User: The target is an HTH domain-containing protein from Fulvivirga, possibly just one domain of it: MTNDEKRNLYLRLDRMIRMKYKGGASALANRLGVSRSTFFRCIEEMKSMGAPIYYNELSQRYCYEEEGSFAFGFIRDITLERRD

The starting binder is a nanobody: EVQLVESGGGLVQAGGSLRLSCAASGRGISLNEMGWFRQAPGKERTFVARIDWSSGRTYYADSVKGRFTISRDNAKNTVYLQMNSLKPEDTAIYYCAAELSVSSSFTKVYWGQGTQVTVSS

Modelled complex:
């Protein structure tokens, strides 16, 4: 997988989380066009870059523990919202 | 300042019934989902039932399907769990959970303190 393909995969998963897409690993991997193992690797890589991803058992979807977005690293919306 | 207040737990004989309640309180609450989880001694907390707040659609764990019913009162921000045909394996601390919207792209999950349900044989 090229660096560009990896970056695209991270940004697509970030968007799914922020858009509140429902589903577990199989559903999201299918939407992304990747295997379950590639999906889990993507999750772990994003976590290692600081994205606070967890699985929300109540809503049955992947979520962030902090408000923000992923863009070559995680950007917290509170920092942007506070501005100063 | 969001609080979940659970009630209705207790001791009951096998085959009996209990009804749990959980009210969400606080300013400007925007509920997405509410549900119930339970934790038996020495085990991890597991899903029991949930209700989608806007649609009212319900979901159940296989182990409780047909015996437990989740329902809501939109006006009171309150969820209920009617537990029928109780078995000793239903013995656990039951936790209420609520997901609230903070923004269009961010939510938070709140948990109650738990209420004990004990089913004696």
């Amino acid at each position: 997988m090229t660096n560009d393909e990896k970056r695209n995969l991270y940004l697509r998963l970030d968007r799914m989380i922020r858009m509140k897409y429902k589903g577990g690993a199989s559903a999201l991997a299918n939407r992304l066009g990747v295997s379950r193992s590639t999906f889990f690797r993507c999750i772990e890589e994003m976590k290692s870059m600081g994205a606070p991803i967890y699985y929300n058992e109540l809503s049955q979807r992947y979520c962030y523990e902090e408000e923000g977005s992923f863009a070559f690293g995680f950007i917290r919306d509170i920092t942007l919202e506070r501005r100063d | 300042e969001v609080q979940l207040v659970e009630s209705g737990g207790g001791l009951v004989q096998a085959g009996g019934s209990l009804r749990l309640s959980c009210a969400a309180s606080g300013r400007g609450i925007s509920l997405n989902e509410m549900g119930w989880f339970r934790q038996a001694p020495g085990k991890e907390r597991t899903f029991v039932a949930r209700i989608d707040w806007s649609s009212g659609r319900t979901y159940y764990a296989d182990s409780v399907k047909g015996r437990f019913t989740i329902s809501r009162d939109n006006a009171k921000n309150t969820v209920y769990l009617q537990m029928n045909s109780l078995k000793p394996e239903d013995t656990a601390i039951y936790y209420c959970a609520a997901e609230l919207s903070v923004s269009s792209s961010f939510t938070k999950v709140y948990w109650g303190q738990g209420t004990q349900v004990t089913v004696s044989s």

Where do they meet?

Expert: The site centers on the target's strand and loop residues from Y54 to E67, together with R18, K20 and K22. Both chains are numbered sequentially, without an antibody scheme. All structures and changes in binding here are computed, not measured.

The binder's E33, F37 and R50 gather around target L58, and E33 forms a salt bridge with target K22. In CDR3, E99 hydrogen-bonds to target N56 and S59 and pairs with R61, while residues 103 to 107 reach target R18, K20, R61 and E65 to E67.

User: What happens with N32->D/S105->T in the binder?

Expert: This step ranks higher than the start, and both edits are carried forward. In CDR1, D32 grazes target K20 as N32 does, and in CDR3, T105 rests against target R18 as the serine does. Binder E33 gains contact with target S59. A negative charge near lysine or an extra methyl against arginine could help, but neither edit is isolated.

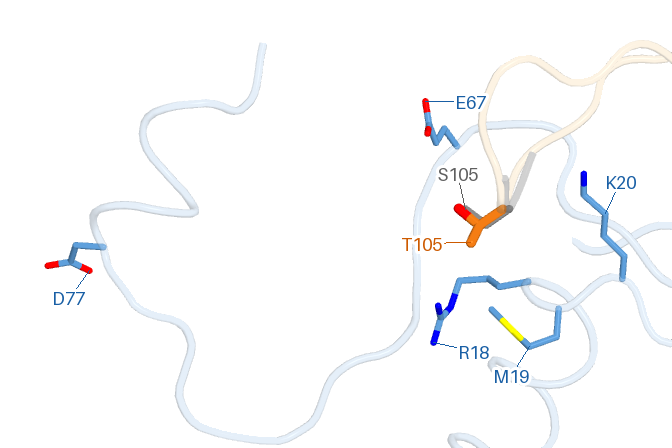
Binder S105->T with target R18, M19, K20, E67 and D77, showing the old side chain in gray, the new in orange and the target's residues in blue. Each close-up shows one of several predicted models, with close polar atoms joined by dashes; a bond that most other predictions lack is treated as absent in the text.

User: From there, what about D32->N/T107->D?

Expert: Predicted binding is reduced, and no reliable pose emerges. T107 in CDR3 normally lies against target K20 and hydrogen-bonds to R61. Aspartate might seem suited to those basic neighbors, but it lacks threonine's hydroxyl and methyl. Undoing D32 may also contribute.

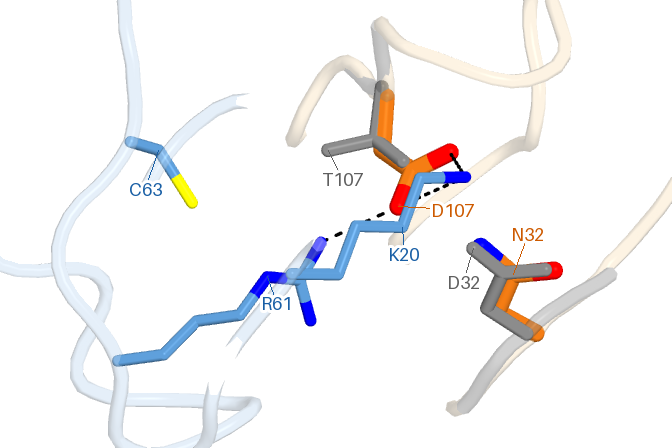
Binder T107->D and D32->N with target K20, R61 and C63.

User: And S101->L?

Expert: It is predicted to be neutral, and is not kept. This CDR3 serine hydrogen-bonds to target K20, which leucine only brushes, and binder R50 now sits near the like charge of target K22. The serine's bond appears dispensable.

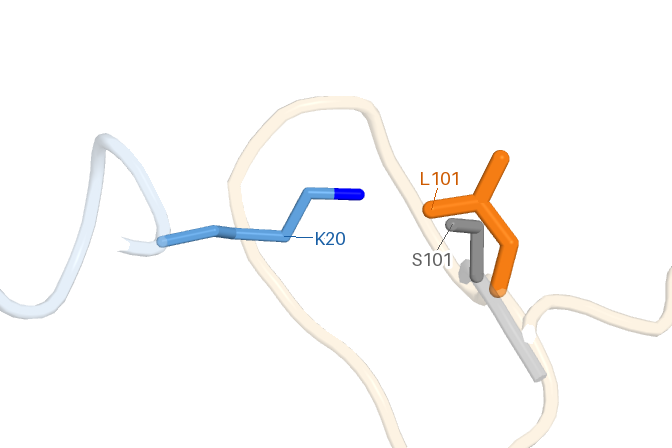
Binder S101->L beside target K20.

User: How does G35->L/F106->L fare?

Expert: It ranks far lower than the best design so far, with no dependable pose. G35 in CDR1 sits at the edge of target L58, where leucine may not fit. F106 in CDR3 lies along target E65, E66 and E67, and leucine would replace its broad ring with a smaller surface.

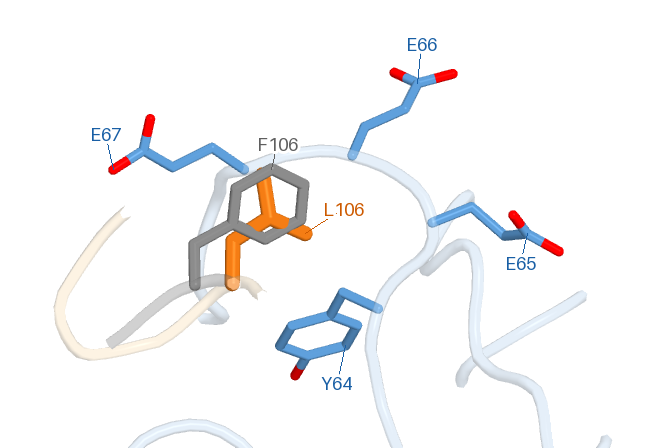
Binder F106->L, overlaid on the earlier pose, with target Y64, E65, E66 and E67.

User: What does R50->Y/T107->L do?

Expert: Predicted affinity is much lower, and the binder's placement becomes uncertain. R50 in CDR2 hydrogen-bonds to the backbone of target L58 and leans on L58 and Q60, an arrangement a rigid ring may not reproduce. Leucine at 107 has no hydroxyl for target R61.

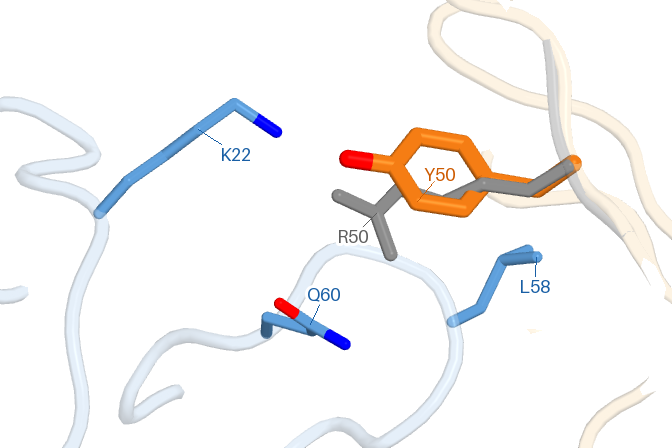
Binder R50->Y, overlaid on the earlier pose, with target K22, L58 and Q60.

User: Suppose the edits are E99->H/S101->M.

Expert: The pair is predicted to be strongly deleterious, and gives no trustworthy complex. Histidine lacks the carboxylate with which E99 links target N56, S59 and R61. Methionine gives up the bond to target K20, but leucine is tolerated at 101, so E99->H is the likelier cause.

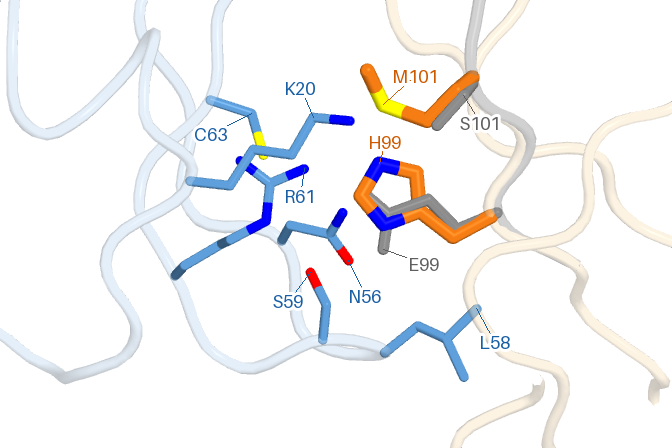
Binder E99->H and S101->M, overlaid on the earlier pose, with target K20, N56, L58, S59, R61 and C63.

User: What about E33->D/V109->I?

Expert: This step ranks lower, without a settled pose. Aspartate keeps the charge of E33 but has less reach toward target K22, L58 and S59. V109 in CDR3 only skims target Y54 and N56, and isoleucine adds bulk there. Either change could be responsible.

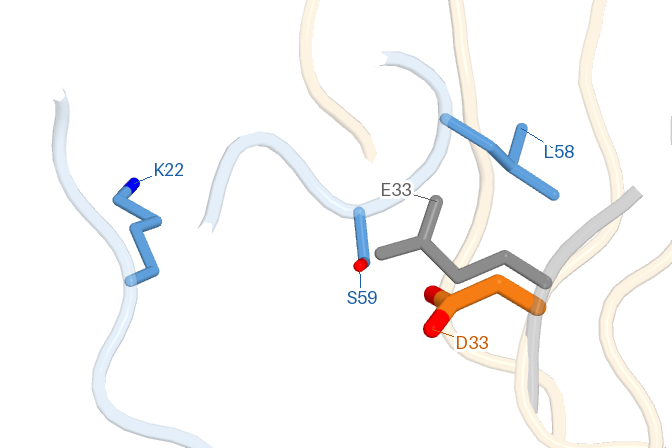
Binder E33->D with target K22, L58 and S59.

User: And A98->R/E99->D?

Expert: Predicted binding is greatly reduced, and the pose is unresolved. A98 in CDR3 lightly touches target L58, so arginine would put a long, charged chain beside a hydrophobic residue. Aspartate at 99 may be too short to join target N56, S59 and R61 at once.

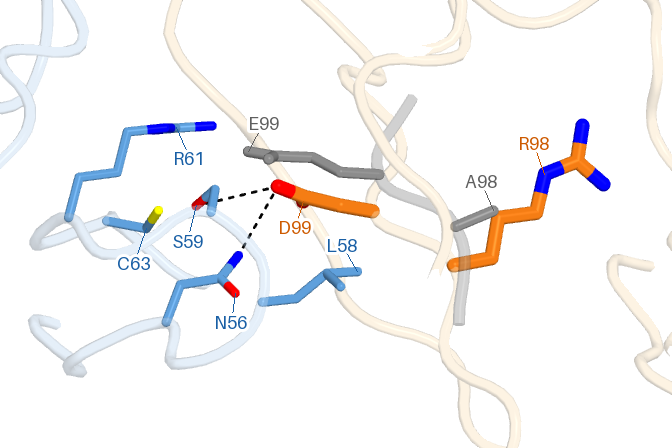
Binder E99->D and A98->R with target N56, L58, S59, R61 and C63.

User: What happens with R50->H alone?

Expert: Predicted affinity is lower, with no reliable placement. This single edit shows that position 50 matters. Histidine's ring may be unable to keep arginine's hydrogen bond to the backbone of target L58, or its contact with Q60.

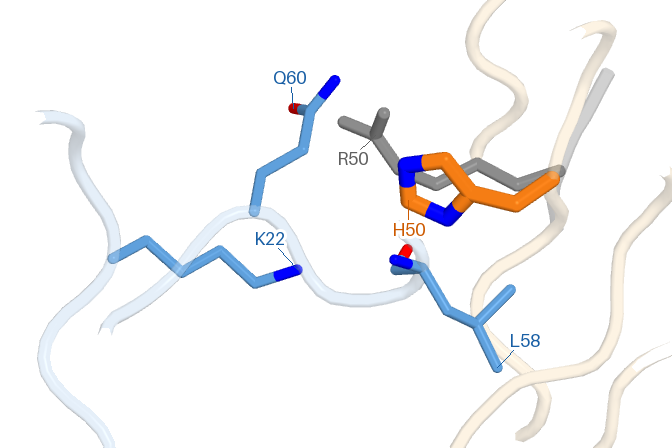
Binder R50->H with target K22, L58 and Q60.

User: How about S101->G/F106->A?

Expert: The variant ranks lower, and its pose is uncertain. Glycine removes the hydroxyl that bonds to target K20 and may loosen the loop. Alanine removes the ring covering target E65 to E67, plausibly the greater loss, since the K20 bond seems expendable.

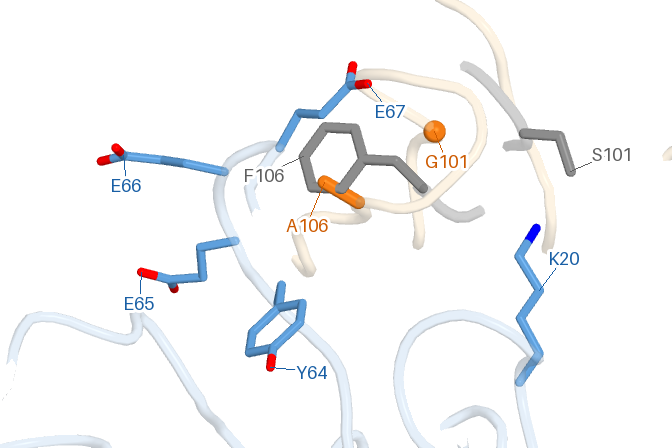
Binder F106->A and S101->G with target K20, Y64, E65, E66 and E67.

User: What comes of A97->V/T105->I?

Expert: Together they are predicted to be highly deleterious, leaving no credible pose. A97 in CDR3 sits against target L58, and T105 against target R18. Both edits enlarge a side chain already in contact, so crowding is a possible explanation.

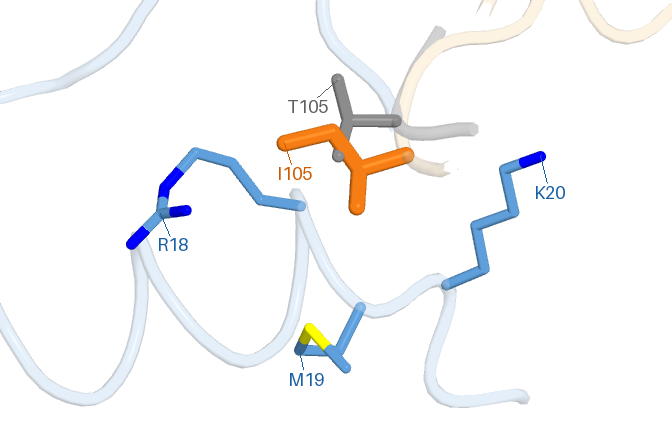
Binder T105->I with target R18, M19 and K20.

User: And A98->K/S103->E?

Expert: This step ranks far lower, and the binder finds no clear position. S103 in CDR3 hydrogen-bonds to target E67, so glutamate would set two negative charges together. Lysine at 98, like arginine, would bring length and charge next to target L58.

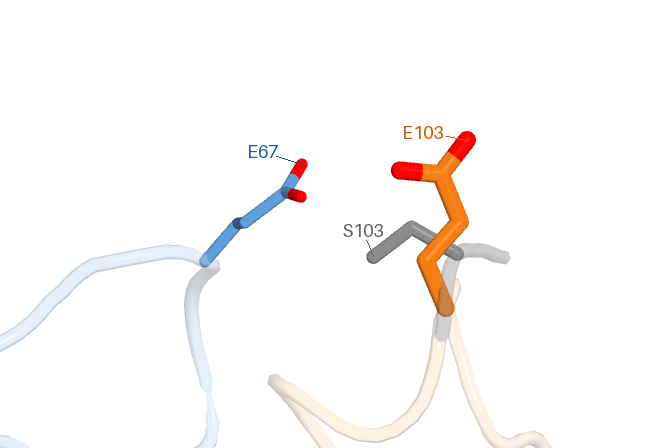
Binder S103->E, overlaid on the earlier pose, with target E67.

User: What does T105->F/V109->A give?

Expert: Predicted affinity is far lower, with no dependable complex. Phenylalanine may be too large for threonine's place against target R18, while alanine trims the slight contact with target Y54 and N56. Their effects cannot be separated.

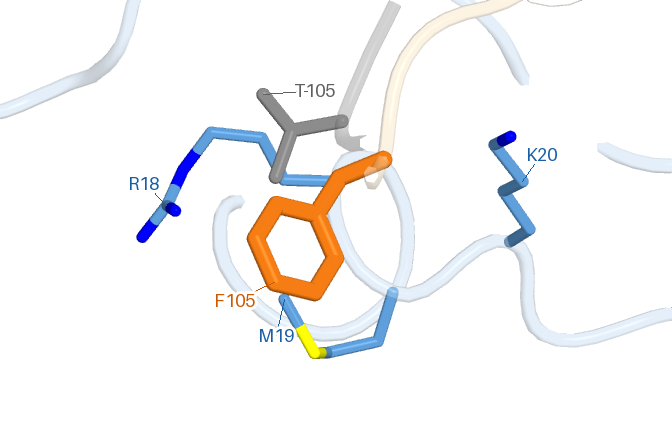
Binder T105->F, overlaid on the earlier pose, with target R18, M19 and K20.

User: How does G35->L/T107->S compare?

Expert: Predicted binding is sharply reduced, and the pose is again in doubt. Serine keeps a hydroxyl for target R61, though losing the methyl may weaken contact with K20. Leucine beside target L58 is the more drastic change, and it appears in two variants that rank far lower, which suggests crowding.

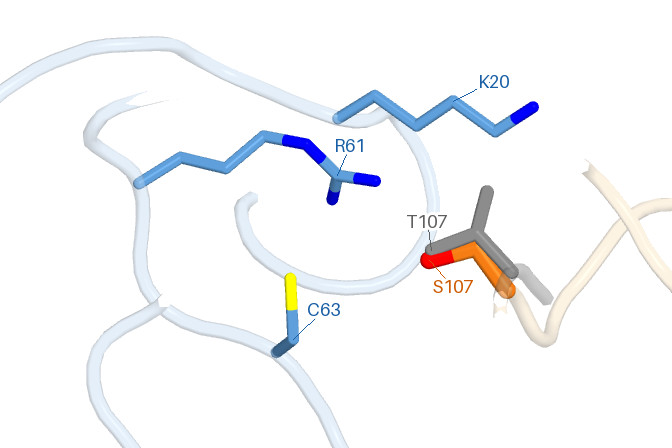
Binder T107->S, overlaid on the earlier pose, with target K20, R61 and C63.

User: What about E33->H/Y59->S?

Expert: This step ranks far higher and becomes the best design so far. H33 gives up the salt bridge with target K22 but still lies against target L58 and S59. The binder's own position 59, in CDR2, makes no lasting target contact as tyrosine or serine. Binder R50 gains a hydrogen bond to the backbone of target E57.

The histidine ring may fit better, or removing tyrosine may let its neighbors settle. These contacts do not fully explain so large a gain, and neither edit can claim it alone.

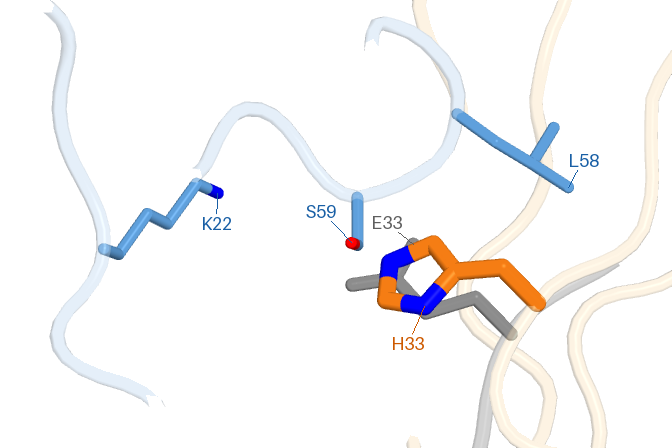
Binder E33->H with target K22, L58 and S59.

User: With those in place, what does R50->T do?

Expert: Predicted binding is improved, and the edit is kept. Threonine retains the contact with target L58 and the hydrogen bond to its backbone, but gives up arginine's bonds to target E57 and Q60. Other binder residues fill in: F47 meets target E57, D52 forms a salt bridge with target K22, and S59 hydrogen-bonds to target Q60.

A compact, uncharged side chain probably makes room for these neighbors while preserving the backbone bond. The tyrosine and histidine rings may fit less well, though both appear in an earlier background.

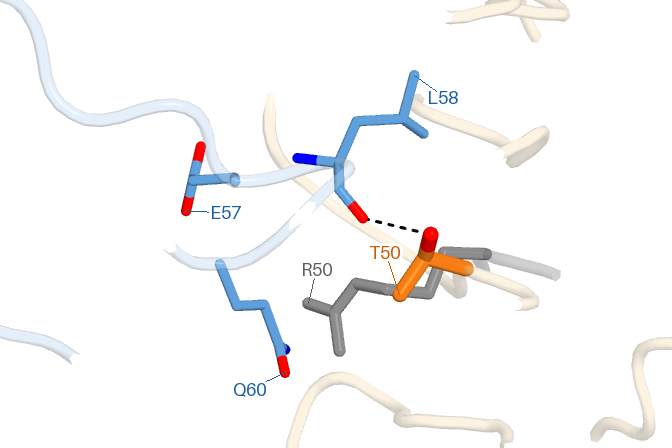
Binder R50->T with target E57, L58 and Q60.

User: And G35->A on that design?

Expert: It is predicted to be deleterious. Alanine presses on target L58, which glycine only grazes, yet the closer contact does not help. Together with the leucine variants, this suggests that L58 needs the space glycine leaves.

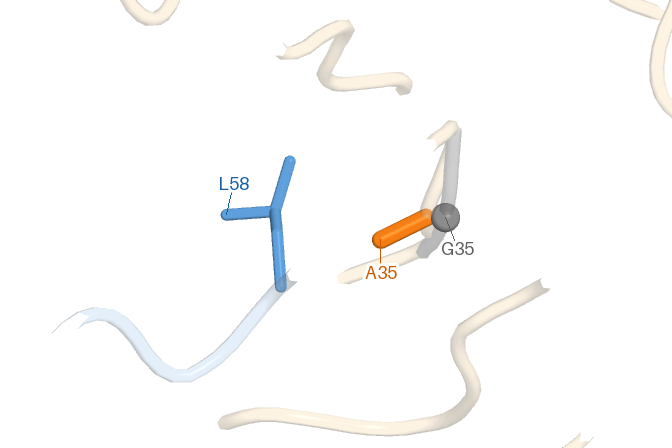
Binder G35->A beside target L58.

User: What happens with D32->V/A98->G?

Expert: Predicted affinity is lower. D32 lightly touches target K20 and S59, whereas valine has no persistent contact and no charge to complement the lysine. G98 still skims target L58 as alanine does, but may make the base of CDR3 more flexible.

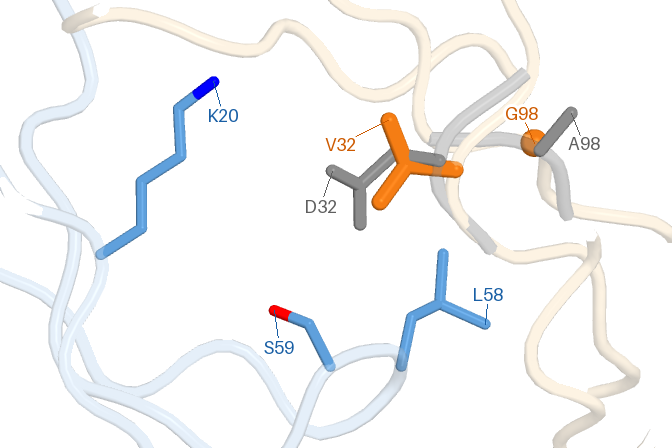
Binder A98->G and D32->V with target K20, L58 and S59.

User: How about D32->S/M34->Y?

Expert: This step ranks far lower, with no reliable pose. Serine removes the negative charge near target K20. M34 in CDR1 has only slight contact with target L58, but this position usually points into a nanobody's core, so tyrosine may disturb the loop's support.

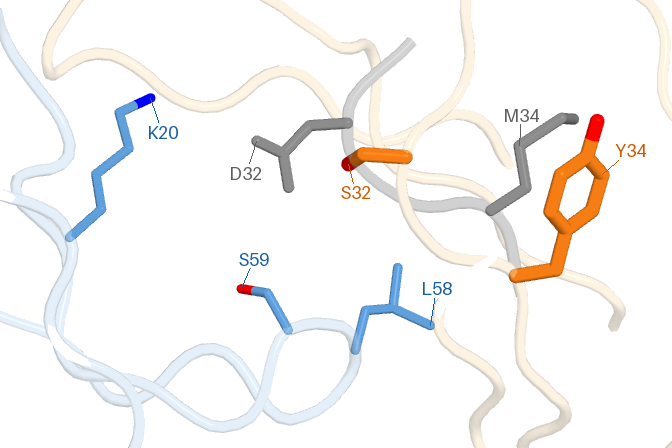
Binder M34->Y and D32->S with target K20, L58 and S59.

User: Which design is best overall?

Expert: The one carrying N32->D/E33->H/R50->T/Y59->S/S105->T. It ranks far higher than the start, and its interface is predicted with confidence.

Its sequence is: EVQLVESGGGLVQAGGSLRLSCAASGRGISLDHMGWFRQAPGKERTFVATIDWSSGRTSYADSVKGRFTISRDNAKNTVYLQMNSLKPEDTAIYYCAAELSVSSTFTKVYWGQGTQVTVSS

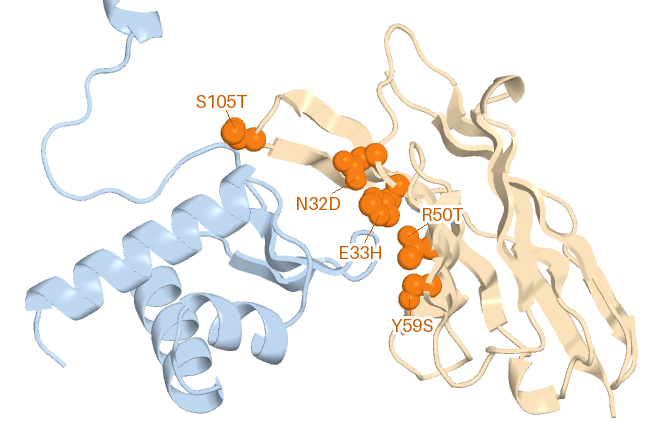
The whole final complex, with the target in pale blue, the binder in pale orange and the side chains that differ from the start as orange spheres.

User: What does this target want from a binder?

Expert: The predictions favor a close but uncrowded fit around target L58, supplied by binder H33, F37, T50, A97 and V109, with glycine at 35 leaving room. At 50 they favor a compact residue that hydrogen-bonds to the L58 backbone. Nearby, binder F47 meets target E57, D52 pairs with target K22, and a small polar S59 bonds to target Q60.

In CDR3, the favored design keeps a full-length glutamate at 99 for target N56, S59 and R61, and threonine at 107 for R61. It has a modest side chain at 105 against target R18, an aromatic ring at 106 along E65 to E67, and serine at 103 for E67. The backbone at 103 and 104 bonds to target K20, and aspartate stays at 32, while 101 tolerates leucine.

The predictions argue against any side chain at 35 and against histidine at 50. With less certainty, because the edits come in pairs, they also disfavor extra bulk at 34, 97 or 105, long basic residues at 98, an acid facing target E67, and replacing E99, F106 or T107.